# Changing a nanobody against a response regulator receiver domain

The starting design is a nanobody modelled against a bacterial protein containing a response regulator receiver domain. Every structure and effect described here is a computed prediction, unverified by experiment.

Target: MTTAQTVLIVEDEFLIRLSACETFTEAGFVVLQAESGEQAVEILSDDSQIDVVFTDIRLGGALTGWDVAEEARIKRPDVRVIYASGNAIDPTRNVSGSQFFGKPYDPEVIVDACRRPAAR

Starting nanobody: QVQLQESGGGLVQAGGSLRLSCAASGNIGSGSITGWYRQAPGKEREFVASITYSGDTKYADSVKGRFTISRDNAKNTVYLQMNSLKPEDTAVYYCAVYNRENAPYGSLKRYWGQGTQVTVSS

A model of the two together, with the target as the first chain:
């Protein structure tokens, strides 16, 4: 049996987070969610299997999506990282092999990106 | 290995000011982030403000224009200047430091202070 992918969705705006979580759940992902970078880093600190981190870059707390992605790669060097950006280009702290999508995004497009082979 | 001591809390009338301090002992790296959080009775702990080692700041919308975060790297201390205080600012204020101890490859470690009470009376 194949194991479903697990995605961590990090988004501080409730309705945006709910919509993304529903879309990923309907696409067959196991969904973990965090409303802050702080909560995301706590989730990442355990040994849970996480295949994808989908994070807003700007988050409402002390930590940013950059911090979340860097933390994810410490225990999970091959985790897929997808950033959501409010500006067309955010510089420059992205982890290797990551992807960017502009806000507002269509969650189905993000799901489709997670189903393509990861860049190596 | 990092210990945090908050100070500066107290009772103040609405419209008044307080300055909180968060003094850190131990090794704080140049990649560190220091944040202030607060928790009112019966509410979740919420973000107030943060500052990076290099001085980049962030604020919660509820405090923008009234609170200013700053740091003194020589004293290993972060300050929160709170002006135009309102009764809804009443909370225990916590300092936290996120420190990457084996940069660039080590995990962020989070350290909390004990908290300091701020009470704003009308």
């Amino acid at each position: 049996m194949t194991t479903a992918q697990t995605v961590l969705i990090v988004e501080d705006e409730f309705l945006i987070r709910l919509s993304a979580c529903e879309t990923f759940t309907e696409a067959g992902f196991v969904v973990l969610q965090a409303e802050s970078g702080e909560q995301a880093v706590e989730i990442l600190s355990d040994d849970s299997q996480i295949d994808v981190v989908f994070t807003d870059i700007r988050l409402g707390g002390a930590l940013t999506g950059w911090d979340v992605a860097e933390e994810a790669r410490i225990k999970r060097p091959d985790v897929r990282v997808i950033y959501a950006s409010g500006n067309a280009i955010d510089p420059t702290r992205n982890v290797s092999g990551s992807q960017f999508f502009g806000k507002p995004y269509d969650p189905e497009v993000i799901v489709d990106a997670c189903r393509r082979p990861a860049a190596r | 290995q990092v210990q945090l001591q908050e100070s500066g809390g107290g009772l103040v009338q609405a419209g008044g000011s307080l300055r909180l301090s968060c003094a850190a002992s131990g090794n704080i790296g140049s990649g560190s982030i220091t944040g202030w959080y607060r928790q009112a009775p019966g509410k979740e702990r919420e973000f107030v403000a943060s500052i990076t080692y290099s001085g980049d700041t962030k604020y919660a919308d509820s405090v923008k224009g009234r609170f200013t975060i700053s740091r003194d790297n020589a004293k290993n201390t972060v300050y929160l200047q709170m002006n135009s205080l309102k009764p809804e600012d009443t909370a225990v204020y916590y300092c936290a430091v996120y420190n990457r101890e084996n940069a660039p490859y080590g995990s962020l470690k989070r350290y909390w202070g004990q908290g300091t009470q701020v009470t704003v009376s009308s």

Numbering is sequential along each chain, not by an antibody scheme. The nanobody's Ile33, Phe47 and Ser50 pack around Ala62 in a target loop, whose backbone hydrogen-bonds to nanobody Lys58. Tyr37 and Tyr98 meet the target's helical Glu38. In CDR3, the third binding loop, Arg100 and Arg110 form salt bridges with target Glu70 and Glu42, and Leu108's backbone hydrogen-bonds to target Glu71.

Each mutant alters the nanobody and is compared with the incumbent, the best design so far.

## K58N/A103G/Y105S/S107L

Lys58 bonds to the backbone of target Leu59 and Gly61. Tyr105 and Ser107 graze target Ile74, Ser107 also brushes Glu71, and Ala103 has no steady partner. With these changes, predicted binding goes up, and the mutant becomes the incumbent.

Asn58 keeps the Gly61 bond, while Leu107 packs against target Glu71, Ile74 and Lys75. Leucine covering their nonpolar portions plausibly helps, although Arg100 trades Glu70 for Glu71 and no change is isolated.

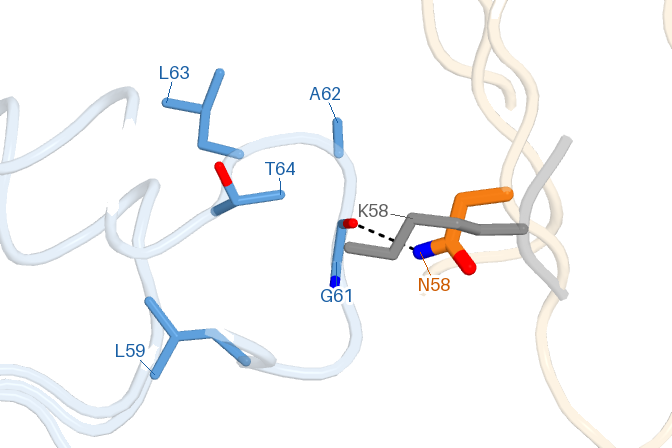
K58N near target Leu59, Gly61 and Ala62, with the old side chain gray, the new one orange and target residues blue. Here and below, any dashes link polar atoms that lie close in one sampled model; the text goes by what most predictions agree on, which may be fewer bonds.

## Y98F/L108V/R110L

Tyr98 lies against target Glu38 and Leu63, Leu108 against Val41 and Glu71, and Arg110 pairs with Glu42. The predicted outcome is a large loss of affinity.

No reliable pose emerges. Removing a hydroxyl and a positive charge may suit this acidic surface poorly.

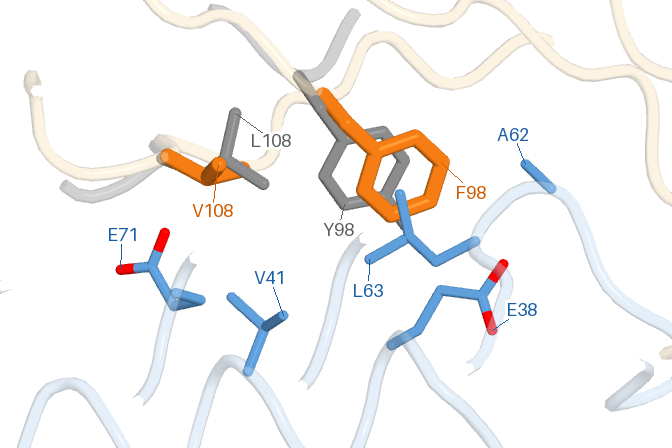
L108V and Y98F near target Glu38, Val41, Leu63 and Glu71.

## N58Q/S105F/L108I

Asn58 bonds to target Gly61, Ser105 skims Ile74, and Leu108 rests on Val41 and Glu71. The model reports severely impaired binding.

The nanobody cannot be placed with confidence. A longer amide at 58 or a ring at 105 might fit badly, but the cause is unresolved.

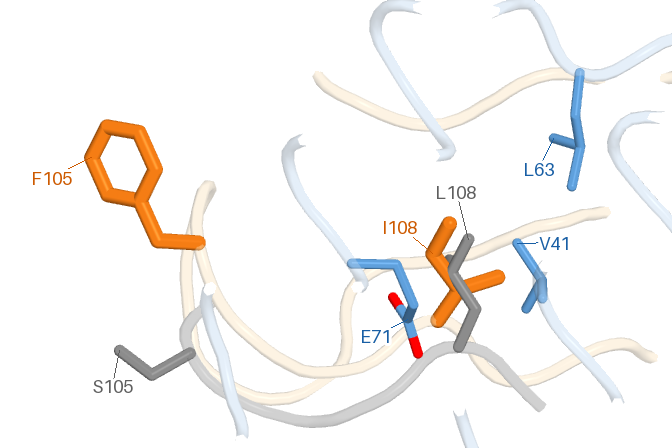
L108I and S105F, with target Val41, Leu63 and Glu71.

## N58S/R100H/L107T

Asn58 holds target Gly61, Arg100 pairs with Glu71, and Leu107 covers Glu71, Ile74 and Lys75. When these changes are introduced, the predicted complex is much weaker.

Its geometry is uncertain. Each replacement is shorter, and histidine is mostly uncharged, so all three contacts could suffer.

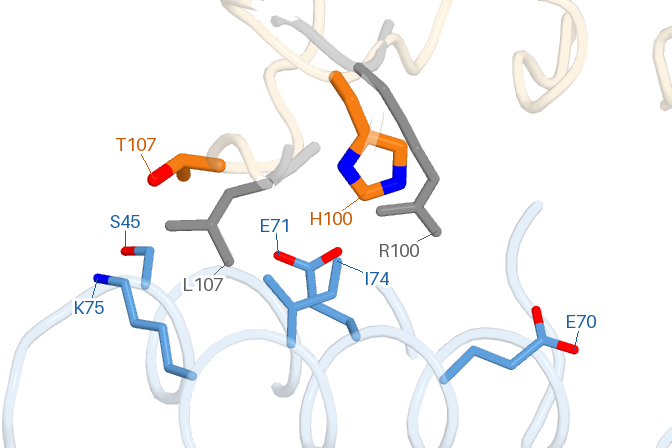
L107T and R100H near target Glu70, Glu71, Ile74 and Lys75.

## Y98D/L107T/R110L

Tyr98 contacts target Glu38 and Leu63, Leu107 the Ile74 helix, and Arg110 Glu42. After these changes, the nanobody is expected to hold on far more loosely than the incumbent.

No dependable pose results. Aspartate near Glu38 could add repulsion just as the Glu42 pairing is removed.

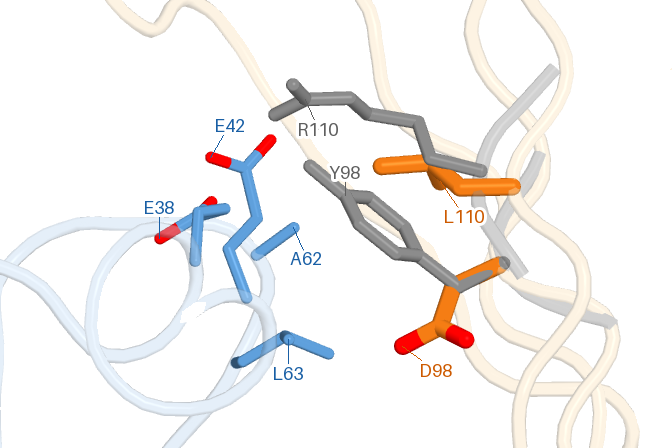
R110L and Y98D overlaid on the incumbent's pose, near target Glu38, Glu42 and Leu63.

## N58Y/R100Y/S105T

Asn58 bonds to target Gly61, Arg100 pairs with Glu71, and Ser105 brushes Ile74. If you make these changes, predicted binding drops sharply.

The model settles on no clear arrangement. Tyrosine cannot reproduce arginine's salt bridge and may crowd the loop at 58.

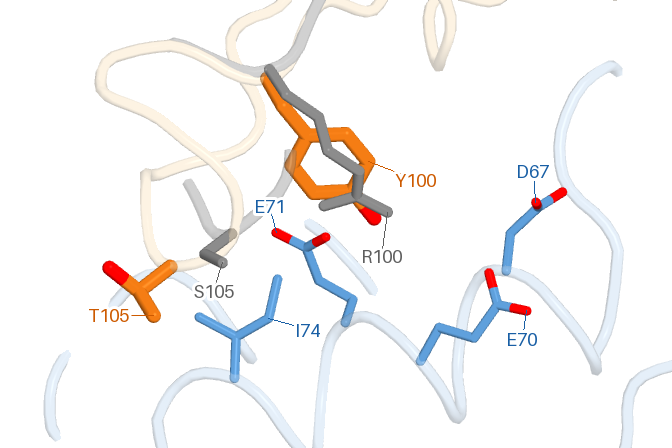
R100Y and S105T overlaid on the incumbent's pose, near target Glu70, Glu71 and Ile74.

## Y98W/L107K/R110N

Tyr98 meets target Glu38 and Leu63, Leu107 sits on the Ile74 helix, and Arg110 reaches Glu42. The prediction is a large loss of affinity.

Trp98 adds contact with target Ala62, but Lys107 moves to Ser45, Asn110 finds no steady partner, and Leu108 loses its backbone bond. Extra loop contact apparently cannot offset a loosened grip on the helices.

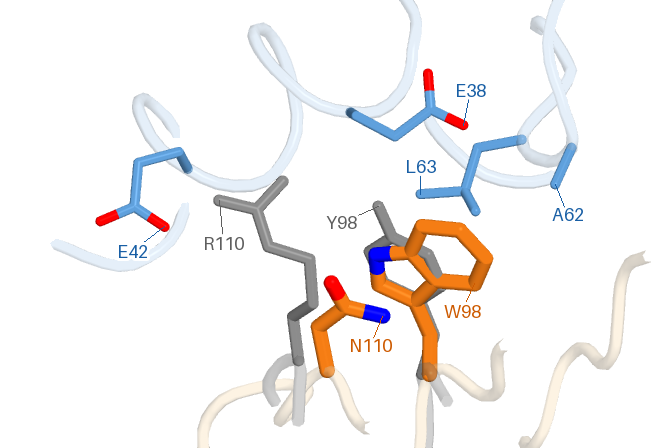
Y98W and R110N near target Glu38, Glu42, Ala62 and Leu63.

## N99T/L107P/R110S

Asn99 has no steady contact, while Leu107 covers target Glu71, Ile74 and Lys75, and Arg110 pairs with Glu42. Modelled binding is impaired.

Pro107 only grazes the helix, Ser110 loses the salt bridge, and nanobody Glu44 approaches target Glu35. Reduced packing and like-charge repulsion probably outweigh Arg100's renewed pairing with target Glu70.

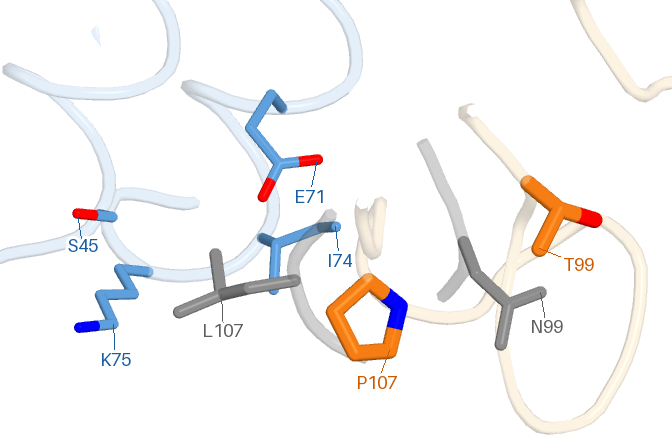
L107P and N99T, with target Glu71, Ile74 and Lys75.

## I33T/S54G/G106S

Ile33 packs against target Ala62 and Leu63, Ser54 has no steady partner, and Gly106 skims Ile74. When these changes are introduced, the predicted complex is tighter, making this mutant the incumbent.

Thr33 retains only Ala62, and the other two positions gain nothing. The contacts do not explain the improvement.

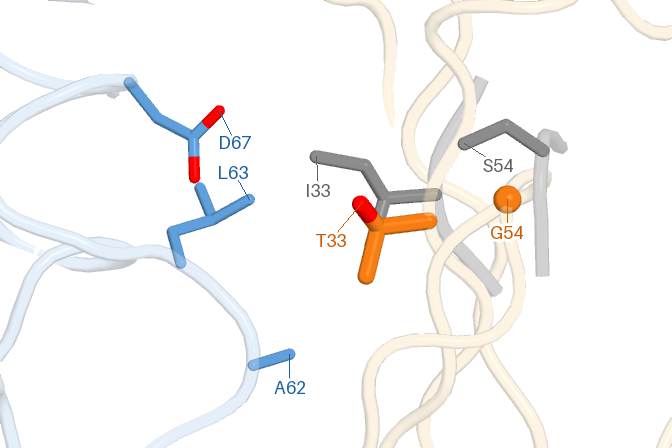
I33T and S54G, with target Ala62, Leu63 and Asp67.

## S30R/N58K/S105Y

Ser30 makes no steady contact, Asn58 bonds to target Gly61, and Ser105 brushes Ile74. After these changes, the modelled grip is far looser than the incumbent's.

Lys58 bonds to the backbone of target Leu59, Gly61 and Leu63, while Arg30 and Tyr105 add nothing. The contacts leave the loss unexplained: more hydrogen bonds need not mean a better design.

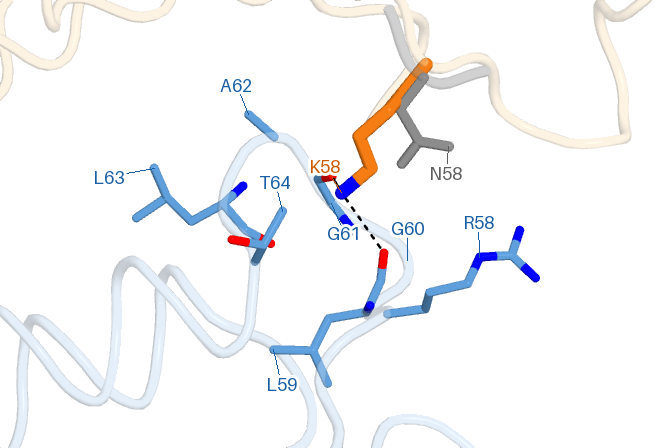
N58K near target Leu59, Gly61 and Leu63.

## S50T/N58L/S106N

Ser50 touches target Ala62, Asn58 bonds to Gly61, and Ser106 grazes Ile74. With these changes, predicted binding falls steeply.

No trustworthy pose is found. Leucine's side chain cannot hydrogen-bond, and threonine's extra methyl may crowd Ala62.

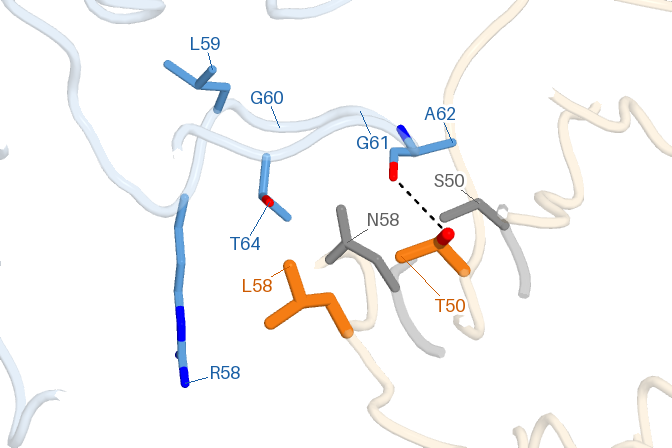
N58L and S50T near target Gly60, Gly61 and Ala62.

## Y98T/L107Y/L108F

Tyr98 contacts target Glu38 and Leu63, Leu107 the Ile74 helix, and Leu108 Val41, Leu63 and Glu71. The predicted outcome is a major loss of affinity.

The placement is unreliable. Removing one ring and adding two others may spoil the fit between the helices.

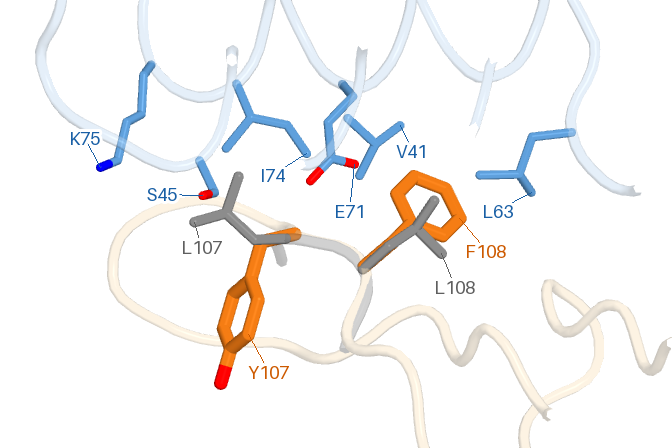
L108F and L107Y overlaid on the incumbent's pose, near target Val41, Glu71 and Ile74.

## N99T/P104R/L108I

Asn99 and Pro104 lack steady contacts, while Leu108 touches target Val41, Leu63 and Glu71. The model reports improved binding, and this mutant becomes the incumbent.

Ile108 keeps Val41 and Glu71, including the backbone bond, and Arg104 brushes target Ile74, though Leu107 leaves Lys75. Added positive charge may suit the acidic helix, but no new salt bridge appears. N99T and L108I both occurred in losing mutants, so a combination's failure does not condemn each member.

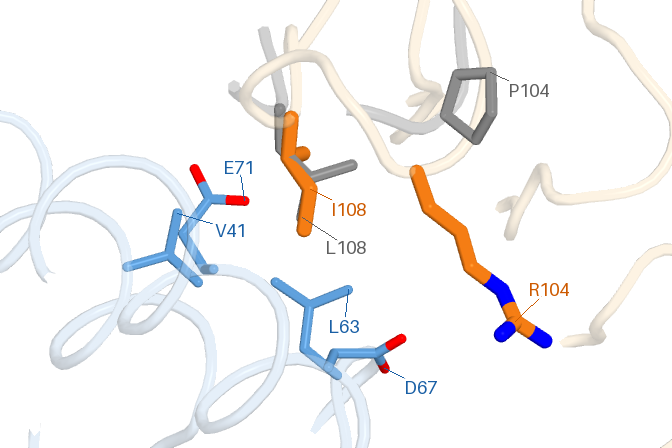
L108I and P104R, with target Val41, Asp67 and Glu71.

## S105D/S106G/L107F

Both serines skim target Ile74, and Leu107 packs against Glu71 and Ile74. When these changes are introduced, the computed complex is much weaker.

Yet Phe107 adds target Lys75, and Arg100 pairs with Glu70. Contacts do not explain the loss; aspartate near an acidic helix and glycine's flexibility are possible causes.

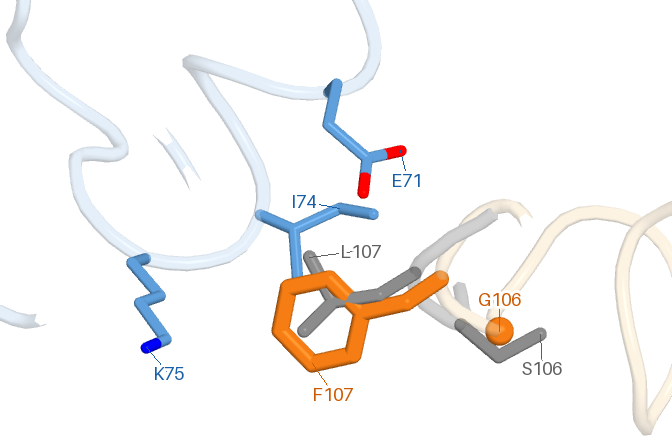
L107F and S106G near target Glu71, Ile74 and Lys75.

## S50T/Y98F/S105E/I108A

Ser50 touches target Ala62; Tyr98 covers Glu38, Ala62 and Leu63; Ser105 grazes Ile74; and Ile108 rests on Val41 and Glu71. After these changes, the nanobody is predicted to hold on far more loosely.

No convincing pose remains. Alanine could leave a gap at Val41, and glutamate adds potentially repulsive charge.

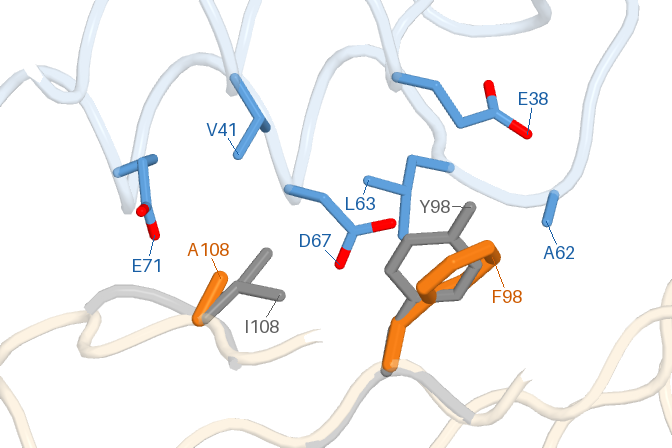
I108A and Y98F overlaid on the incumbent's pose, near target Glu38, Val41 and Glu71.

## T33I/G103A/S106G/L107S

Thr33 touches target Ala62, Gly103 has no steady partner, Ser106 skims Ile74, and Leu107 covers Glu71 and Ile74. If you restore these four starting residues, predicted binding drops sharply.

Ile33 keeps Ala62 and Arg100 pairs with target Glu70, but Ser107 only brushes the helix. Lost leucine packing is a likely contributor.

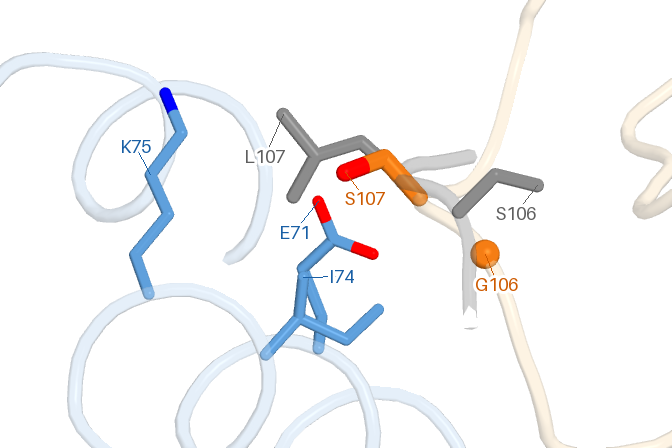
L107S and S106G near target Glu71, Ile74 and Lys75.

## What the target wants

The best design combines K58N/A103G/Y105S/S107L, I33T/S54G/G106S and N99T/P104R/L108I. It has a confidently modelled interface and is predicted to bind far better than the start.

Final nanobody: QVQLQESGGGLVQAGGSLRLSCAASGNIGSGSTTGWYRQAPGKEREFVASITYGGDTNYADSVKGRFTISRDNAKNTVYLQMNSLKPEDTAVYYCAVYTRENGRSSLIKRYWGQGTQVTVSS

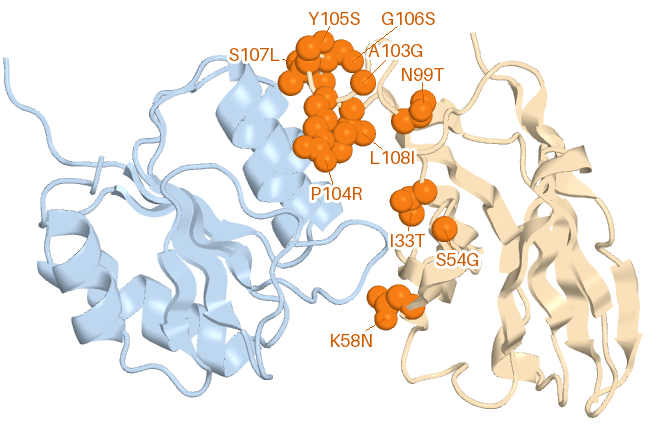
The final complex, with the target pale blue, the nanobody pale orange and side chains that differ from the start as orange spheres.

At the target's Leu59–Leu63 loop, the predictions favor small Thr33 and Ser50 beside Phe47, with Asn58 hydrogen-bonding to the backbone. At target Glu38, they favor Tyr37's hydrogen bond and Tyr98's ring, which also covers Ala62 and Leu63.

On the helices, they favor branched aliphatic side chains: Leu107 against target Glu71 and Ile74, and Ile108 against Val41, with its backbone bonded to Glu71. Positive Arg100 complements that same glutamate. Arg110 is also worth retaining, since every mutant replacing it fares worse, although its Glu42 bridge is absent from the final model.

The predictions discourage acidic residues at 98 or 105, rings at 107 or 108, shrinking those two side chains, and replacing Asn58 or Tyr98. Because every mutant combines several changes, these preferences remain inferences about individual positions.